# A nanobody against a Rieske domain-containing protein from Phycisphaerales

An exposed β-strand offers a binder backbone hydrogen bonds, but almost any extended peptide can supply those. Specific recognition has to come from side chains, which at this site must deal with small hydrophobic residues set among charged and polar ones. The target is a Rieske domain-containing protein from Phycisphaerales, possibly just one domain of it, and the binder is a 122-residue nanobody (VHH). All structures and effects described here come from computation, and none has been measured in an experiment.

Target sequence: MANWHPTVDENELSEDTPQAVTVEGESIVLCKVKDQVTAFINSCPHAGLPLDSGDVTDGVLTCPFHGYTFNVCTGKNTTFETDPALKQFPVRIVDGKVEVQVEE

Starting nanobody: QVQLVESGGGSVQPGESLRLSCQASGRSISLFSMAWYRQAPGKQRELVARISDDGSTDYGDSAWGRFTISRDNTRNTVYLQMTSLNVEDTAVYYCNGERSGGGTVLFVREYWGRGTQVTVSS

The predicted pose of the binder on its target:
């Protein structure tokens, strides 16, 4: 069953600044890009290392450990287009609160 | 930022009609999917009716054949016309608006009104 879980207020997020949250035991990165908030697994698909200390520029996250790049809005690998994408989660903002949908 | 304010609730007898209004402010609702939900005491909030930005409608089981949702984008208002009301329709009715973030289906913004009470009793 997939449920919506509150996380942070939208005003706690900064543009192009990844922020890790824990939802139902999952480490998830929230990233604000323009008028959107995206959520994806805090685990690089290549080595499983955290992504929340990575740099985000123009909607592209660079993994801090191996330098692979990902589009934060689509999850697609932008260094090697055929490599695994980031697992994404649905996000909604309800009256300023960022909520993420996670399978339980 | 969008604010939604419901009106038109009240007390009526079984078989009567009511028209609820939802006035939006802050932004045009022309690109929004708008909906009415209701919550009776001790029950979960349930969908009553939804109307897409293109005018397509979808109705919950409780509303089938009796309720009509409509929108007037020039007045930034959504309506719920309720007919043949019965005591089971007693609930707080909430206006809801959604707008997707554009580039992905995984992100939406939602807005809720504070509700208007509808009471049906003899």
């Amino acid at each position: 069953m997939a449920n919506w879980h509150p996380t942070v207020d939208e005003n706690e997020l900064s543009e192009d600044t990844p922020q890790a949250v824990t939802v139902e035991g999952e480490s998830i990165v929230l990233c604000k890009v323009k008028d959107q908030v995206t959520a994806f697994i805090n685990s690089c698909p290549h080595a499983g290392l955290p992504l929340d200390s990575g740099d985000v520029t123009d909607g592209v996250l660079t993994c801090p450990f191996h330098g692979y790049t990902f589009n934060v809005c689509t999850g697609k690998n932008t260094t090697f287009e055929t490599d695994p994408a980031l697992k994404q989660f649905p996000v909604r903002i309800v009256d300023g609160k960022v909520e993420v949908q996670v399978e339980e | 930022q969008v604010q939604l304010v419901e009106s038109g609730g009240g007390s009526v007898q079984p078989g009567e009609s009511l028209r609820l209004s939802c006035q939006a402010s802050g932004r045009s609702i022309s690109l929004f999917s708008m909906a009415w939900y209701r919550q009776a005491p001790g029950k979960q909030r349930e969908l009553v009716a939804r109307i897409s930005d293109d005018g397509s409608t979808d109705y919950g089981d409780s509303a089938w054949g009796r309720f009509t949702i409509s929108r007037d984008n020039t007045r930034n208002t959504v309506y719920l016309q309720m007919t043949s009301l019965n005591v089971e329709d007693t609930a707080v009715y909430y206006c809801n608006g959604e707008r997707s973030g554009g580039g992905t289906v995984l992100f939406v913004r939602e807005y809720w009104g504070r509700g208007t009470q509808v009471t049906v009793s003899s």

Numbering runs sequentially along each chain and follows no antibody scheme. In the starting model, binder residues 106 to 110 of CDR3 lie along the target's V91 to D95, pairing backbone to backbone. The binder's F107 rests against target Q36, V37, V91 and I93, while its R109 reaches the acidic E10 and D35. Each trial applies one or two swaps to the best design so far and is compared with that design.

## The CDR3 strand and its surroundings

Trial 1 combines V108M and R109Q in CDR3, and predicted affinity decreases. The binder's V108 had hydrogen-bonded through its backbone to target V91 and I93 and leaned against R92. R109 had formed salt bridges with target E10 and D35, bonded to the D35 backbone and touched I93. Glutamine cannot make salt bridges, and methionine favors a strand less than valine does, so either swap could be responsible. The variant has no reliable placement on the target, and neither swap is kept.

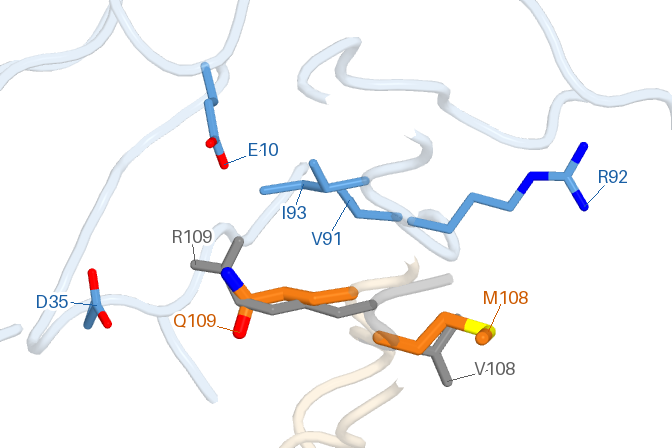
V108M and R109Q near target E10, D35, V91, R92 and I93, with old side chains in gray, new ones in orange and target residues in blue. Only one of the repeated predictions is pictured each time, with dashes for its possible hydrogen bonds; the discussion ignores those that don't recur across predictions.

With G101D and V108I in trial 2, predicted affinity is essentially unchanged. The binder's G101 had made a backbone hydrogen bond to target Q36, whereas aspartate brings a negative charge close to target D35. I108, β-branched like valine, retains the backbone bonds to V91 and I93 but not the contact with R92. The swaps may each matter little or may offset one another. The starting nanobody remains the best design so far.

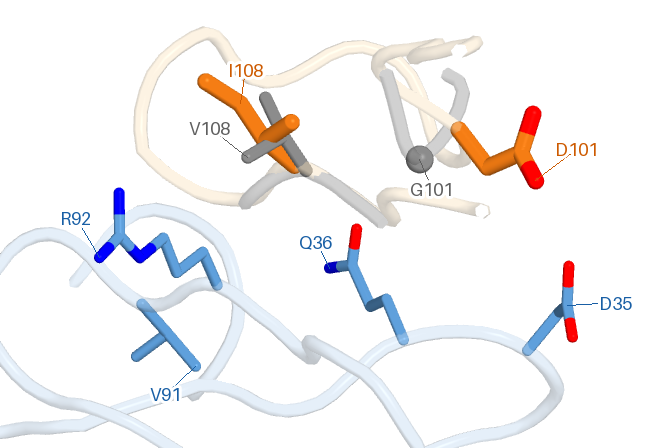
G101D and V108I beside target D35, Q36, V91 and R92.

Trial 3 pairs G101N with R109Q and is computed to be unfavorable. The model is too uncertain to show what becomes of the bond from binder position 101 to target Q36. R109Q has now appeared in two unfavorable pairs, which suggests that the arginine's charge matters beside target E10 and D35, though neither trial isolates it. Both swaps are dropped.

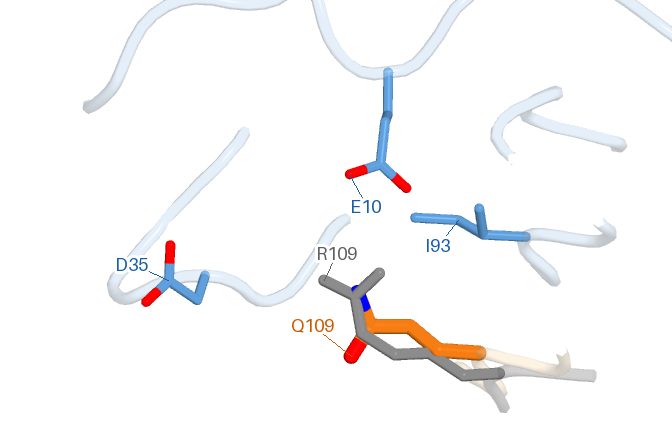
R109Q with target E10, D35 and I93.

In trial 4, F107V and V108F together are predicted to diminish binding sharply. They exchange a large and a small side chain on neighboring strand positions, which point in roughly opposite directions. Valine probably covers less of the target's Q36, V37, V91 and I93 than the ring did, while phenylalanine adds bulk on the R92 side. No dependable binding arrangement emerges to separate these effects, and the pair is discarded.

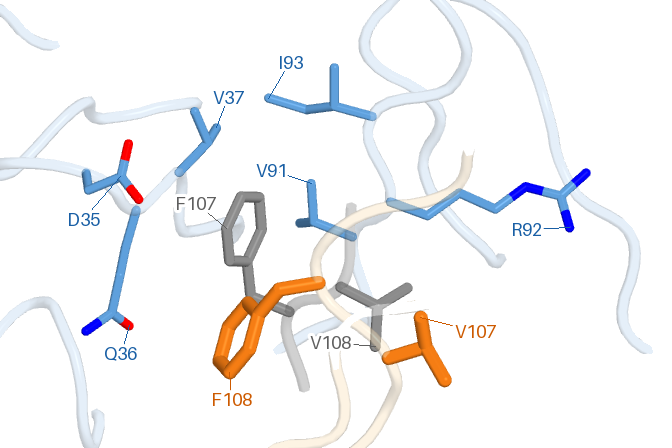
F107V and V108F, with the variant laid onto the earlier design's pose, near target Q36, V37, V91, R92 and I93.

Trial 5 makes the single swap F107W, which is predicted to diminish binding. Tryptophan preserves the aromatic character of the binder's F107, yet the model no longer settles on a position for the nanobody. A plausible reading is that the space among target Q36, V37, V91 and I93 does not accommodate a double ring. Phenylalanine stays.

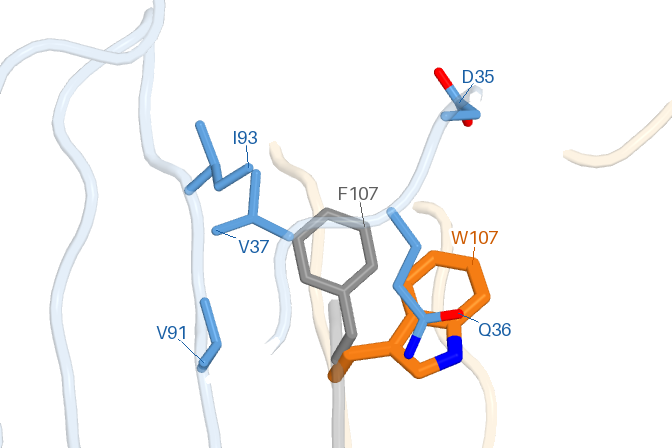
F107W among target Q36, V37, V91 and I93.

## The loops facing D35 and Q36

Trial 6 introduces G101Y in CDR3, and predicted affinity increases. Glycine offered only its backbone bond to target Q36. Tyrosine gives that up, but hydrogen-bonds to D35 and lies against both D35 and Q36. Its chemistry appears to suit this polar edge, since it can donate a hydrogen bond and cover surface without bringing the like charge that aspartate did. G101Y is carried forward.

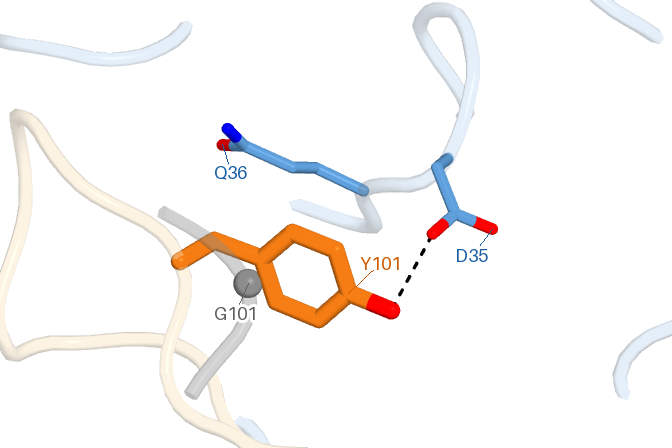
G101Y next to target D35 and Q36.

R27Y in CDR1 and F107L in CDR3, the swaps of trial 7, are computed to be favorable. The binder's R27 had a salt bridge with target D35, while Y27 makes no lasting contact. L107 keeps the contacts with Q36, V91 and I93 and lets go of V37.

Several neighbors adjust. Binder R99 now forms a salt bridge with D35, T104 meets target T74 and V105 meets Q36, while L106 loses Q88 and V108 loses R92. The smaller leucine may let the loop seat differently, but the gain cannot be assigned to either swap alone. Both join the best design so far.

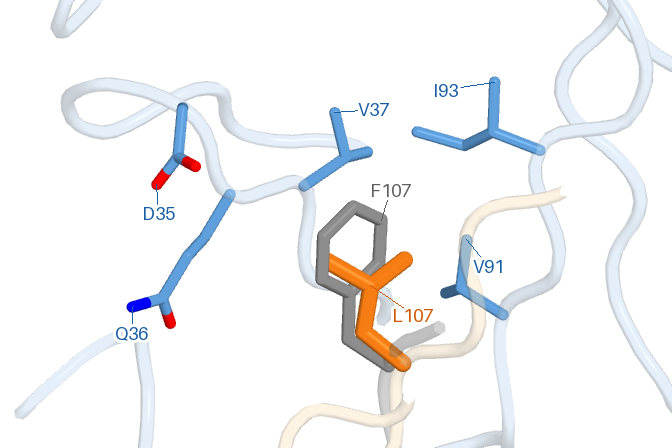
F107L with target Q36, V37, V91 and I93.

Trial 8 places G103D in CDR3 and is predicted to boost binding. Neither glycine nor aspartate holds a contact with the target here, and the only change elsewhere is that binder T104 loses its contact with target T74. The contacts do not explain the gain, although replacing one of three consecutive glycines could make the loop less floppy. The swap is kept.

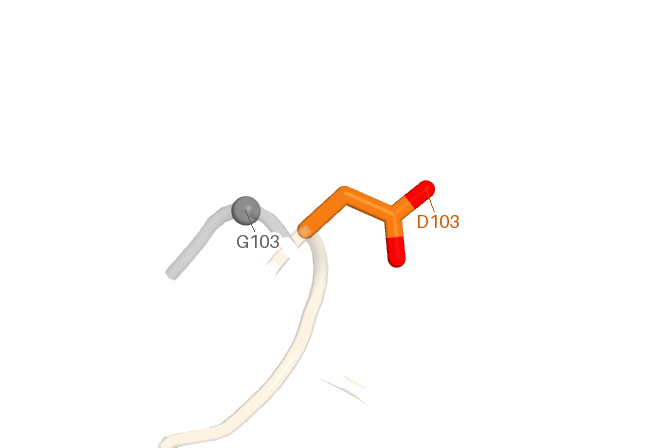
G103D, with no target residue close enough to be drawn.

## Side chains around Q36 and I93

When L107I and R109S are combined in trial 9, predicted affinity decreases steeply. The binder's L107 had nestled against target Q36, V91 and I93. R109 had a salt bridge with E10, a hydrogen bond to the D35 backbone and a contact with I93. Serine has neither the reach nor the charge to take over, and isoleucine moves a branch next to the backbone. The variant cannot be placed with confidence, so the share of each is unknown. Neither is retained.

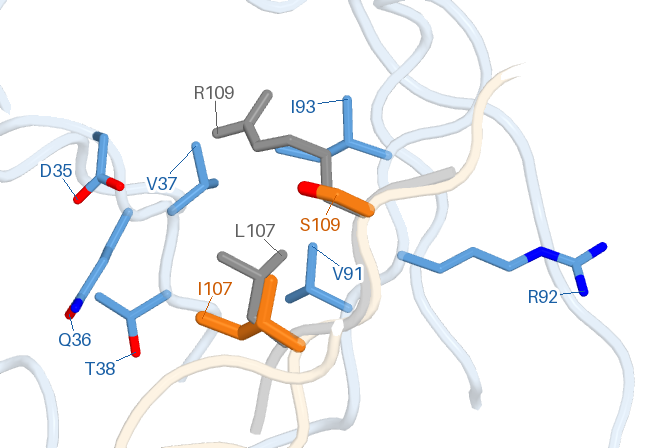
L107I and R109S, with the variant laid onto the earlier design's pose, near target D35, Q36, V91 and I93.

Trial 10 is the reversion Y101G, computed to be strongly unfavorable. The binder's glycine recovers its backbone bond to target Q36, and R109 regains a salt bridge with D35. These evidently do not make up for the tyrosine's hydrogen bond to D35 and its coverage of D35 and Q36. Tested alone in both directions, Y101 is well supported and stays in place.

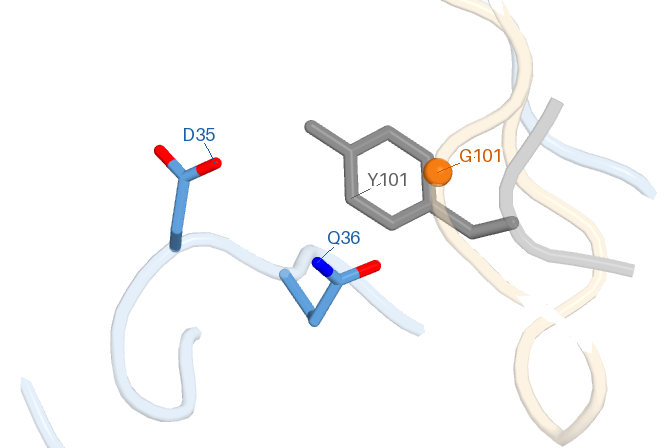
Y101G beside target D35 and Q36.

The swaps in trial 11 are L107I and V108L, and they are predicted to diminish binding greatly. Both look conservative, but they add a β-branch at binder position 107 and remove one at 108, where the backbone pairs with target V91 and I93. The resulting complex is too uncertain for its contacts to be read. L107I is shared with trial 9, hinting that shape matters as well as hydrophobicity, although it is never tested alone. The pair is set aside.

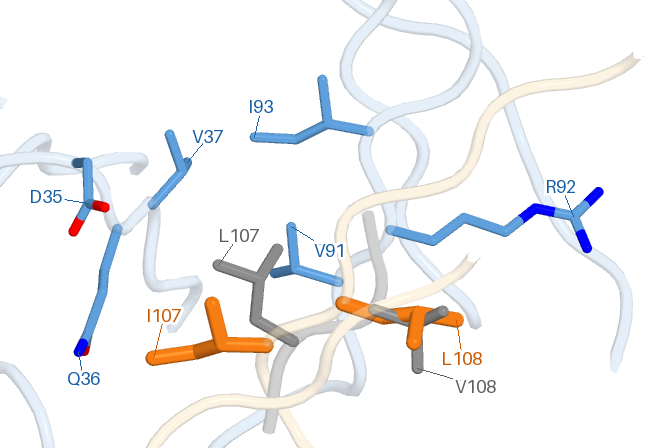
L107I and V108L near target Q36, V91, R92 and I93.

## The flanks of the strand, from C73 to D95

Trial 12 tests T104F in CDR3, and predicted affinity decreases. The binder's threonine only grazed target C73 and T74, whereas phenylalanine spreads across V33, Q36, V37, T38 and C73. Binder L106 also regains target Q88. However, Y101 loses its hydrogen bond to D35, and V105 loses its contact with C73. The ring seems to gain its surface by disturbing more useful interactions nearby, and T104 is retained.

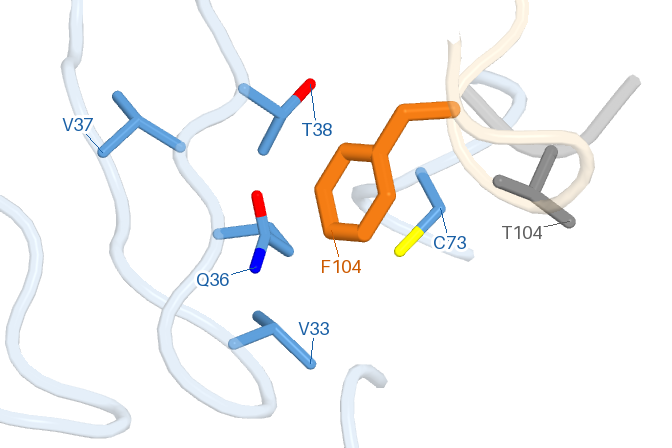
T104F against target V33, Q36, V37, T38 and C73.

R99T and Y111F, at opposite ends of CDR3, make up trial 13 and are computed to be highly unfavorable. In the model of the best design so far, binder R99 only brushes target D35, and Y111 only brushes D95. Such light contacts do not account for so large a loss, and the variant yields no trustworthy pose. The arginine's charge or the tyrosine's hydroxyl may help indirectly, perhaps by supporting the loop. Both residues stay as they were.

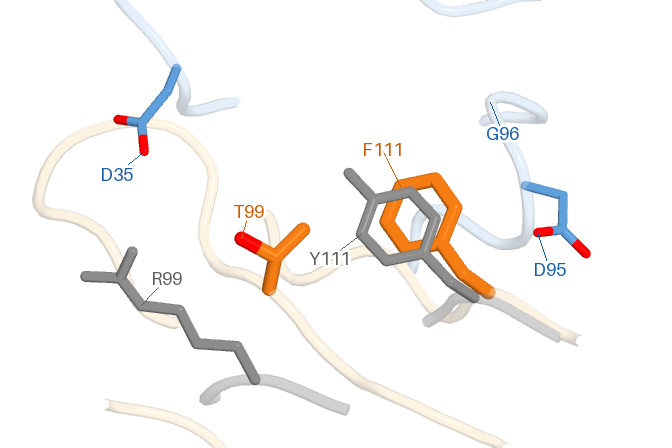
R99T and Y111F, with the variant laid onto the earlier design's pose, near target D35, D95 and G96.

Trial 14 brings together V105P and E110I, which are predicted to boost binding. The binder's E110 had a salt bridge with target R92 at the start, but by now shows only its contact with V94 and its backbone bonds to I93 and D95. Isoleucine preserves all of these and also leans on R92, as might be expected of a strand-favoring hydrophobic residue beside a long arginine side chain.

P105 touches target C73 more lightly than valine did, and binder L106 picks up Q88. Proline may also stiffen the approach to the strand. Their separate contributions are unknown, and both swaps are carried forward.

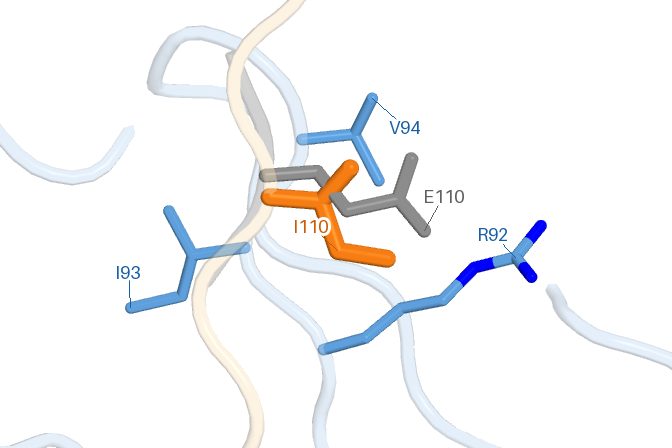
E110I alongside target R92, I93 and V94.

## The entry to the strand at V91

Predicted affinity decreases with L106K in trial 15. The binder's leucine had rested on target Q88 and F89 and paired its backbone with V91, while lysine merely skims V91. The next strand bond, from binder V108 to V91, is lost too, as are the Y101 side-chain contact and T104 hydrogen bond with Q36. A new backbone bond from Y101 to Q36 and P105 contacts with T38 and C73 do not compensate. Leucine appears to hold this end of the strand in place, and it is kept.

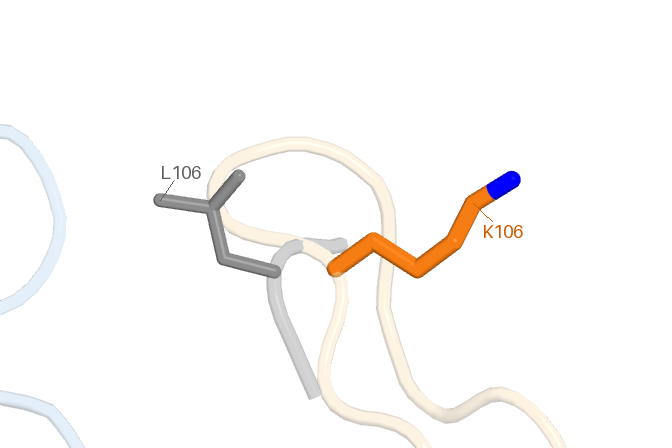
L106K, with the old binder laid onto the new pose and no target residue close enough to be drawn.

Trial 16 puts L106V at the same position and is computed to be unfavorable. Valine also has only a faint contact with target V91, and the same interactions of binder V108, Y101 and T104 disappear. P105 gains a backbone bond to Q36 and a contact with C73, and L107 reaches R92. Because an uncharged residue behaves much like lysine, charge alone is an unlikely explanation. Leucine's particular length and shape probably matter, so L106 remains.

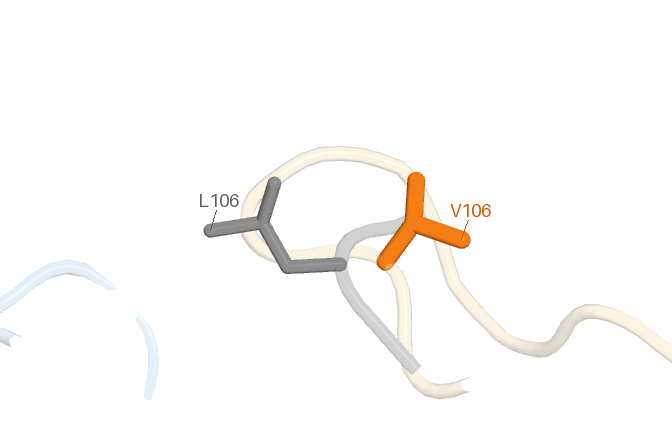
L106V, with the old binder laid onto the new pose and no target residue near enough to appear.

## The turn and base of CDR3

G102T, in trial 17, is predicted to boost binding. Binder position 102 has no persistent contact with the target before or after the swap, but its neighbor Y101 gains a close contact with target D35. Threonine allows fewer backbone conformations than glycine and may help present the tyrosine. The swap becomes part of the best design so far.

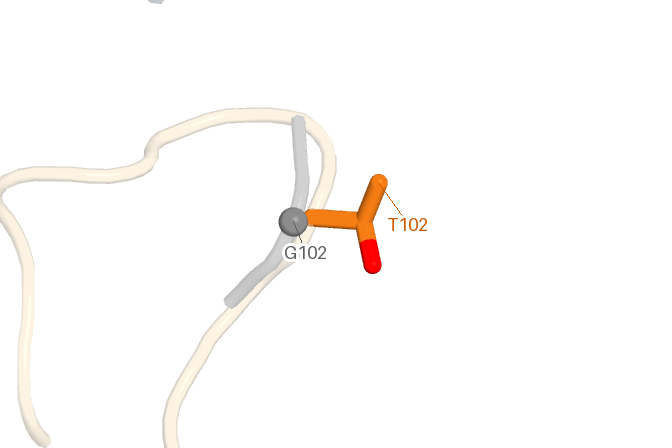
G102T, with no target residue within drawing range.

Trial 18 makes the swap Y111L, and predicted affinity decreases markedly. The binder's tyrosine had only a glancing contact with target D95, and leucine has no lasting one. Farther along the loop, Y101 loses its close contact with D35. These small changes hardly explain the size of the loss. Y111 may support the conformation of CDR3, which would also fit trial 13, and it is left in place.

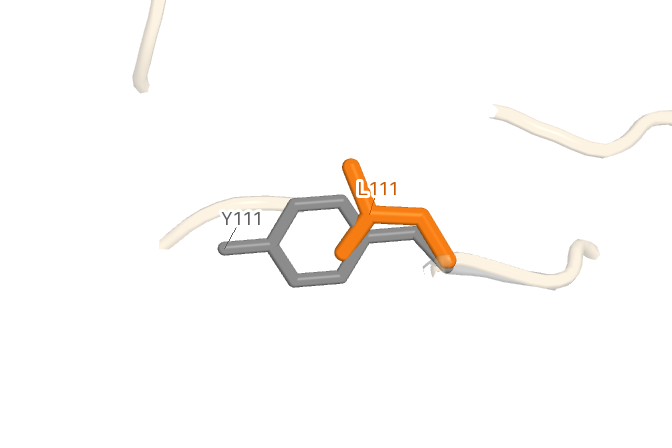
Y111L, with the old binder laid onto the new pose and no target residue close enough to be shown.

## The whole interface

The best design overall is the one from trial 17, carrying R27Y, G101Y, G102T, G103D, V105P, F107L and E110I. Its predicted affinity is far higher than that of the starting nanobody, and its interface is modelled with confidence.

Final nanobody: QVQLVESGGGSVQPGESLRLSCQASGYSISLFSMAWYRQAPGKQRELVARISDDGSTDYGDSAWGRFTISRDNTRNTVYLQMTSLNVEDTAVYYCNGERSYTDTPLLVRIYWGRGTQVTVSS

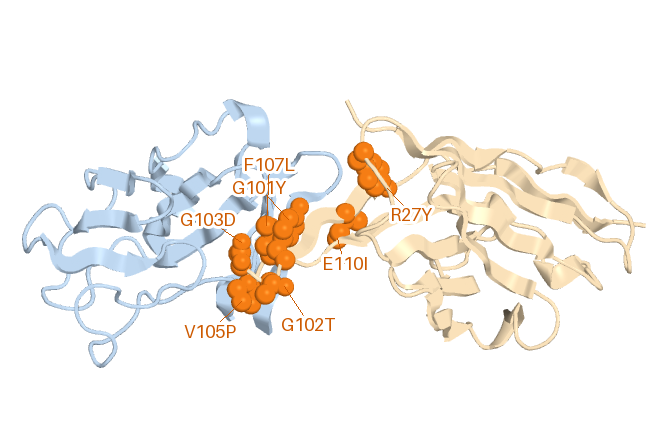
The final complex, with the target in pale blue, the binder in pale orange and side chains that differ from the start as orange spheres.

The predictions favor a CDR3 that pairs with the target's exposed strand. Binder L106, V108 and I110 make backbone bonds to target V91, I93 and D95, and framework W112 adds a bond to D95. Leucine is preferred at 106, near Q88, and leucine at 107 fits against Q36, V91 and I93. β-branched residues are compatible with 108 and with 110, where isoleucine covers R92 and V94. The support for L107 and I110 comes from paired swaps.

On the polar side, the predictions favor tyrosine at binder position 101, against target D35 and Q36, and a small polar threonine at 104, which bonds to Q36 and touches C73. The arginines at 99 and 109 form salt bridges with D35 and E10 respectively, and every variant that replaces one is computed to be unfavorable, though always alongside another swap. Away from direct contact, the models prefer threonine and aspartate to glycine at 102 and 103, and tyrosine at 111.

The swaps to avoid, by these predictions, are glycine at 101, phenylalanine at 104, lysine or valine at 106, tryptophan at 107 and leucine at 111. β-branched residues at 107 are also suspect. Added contact surface appears worthwhile only when it leaves the strand pairing and the interactions around D35 and Q36 intact.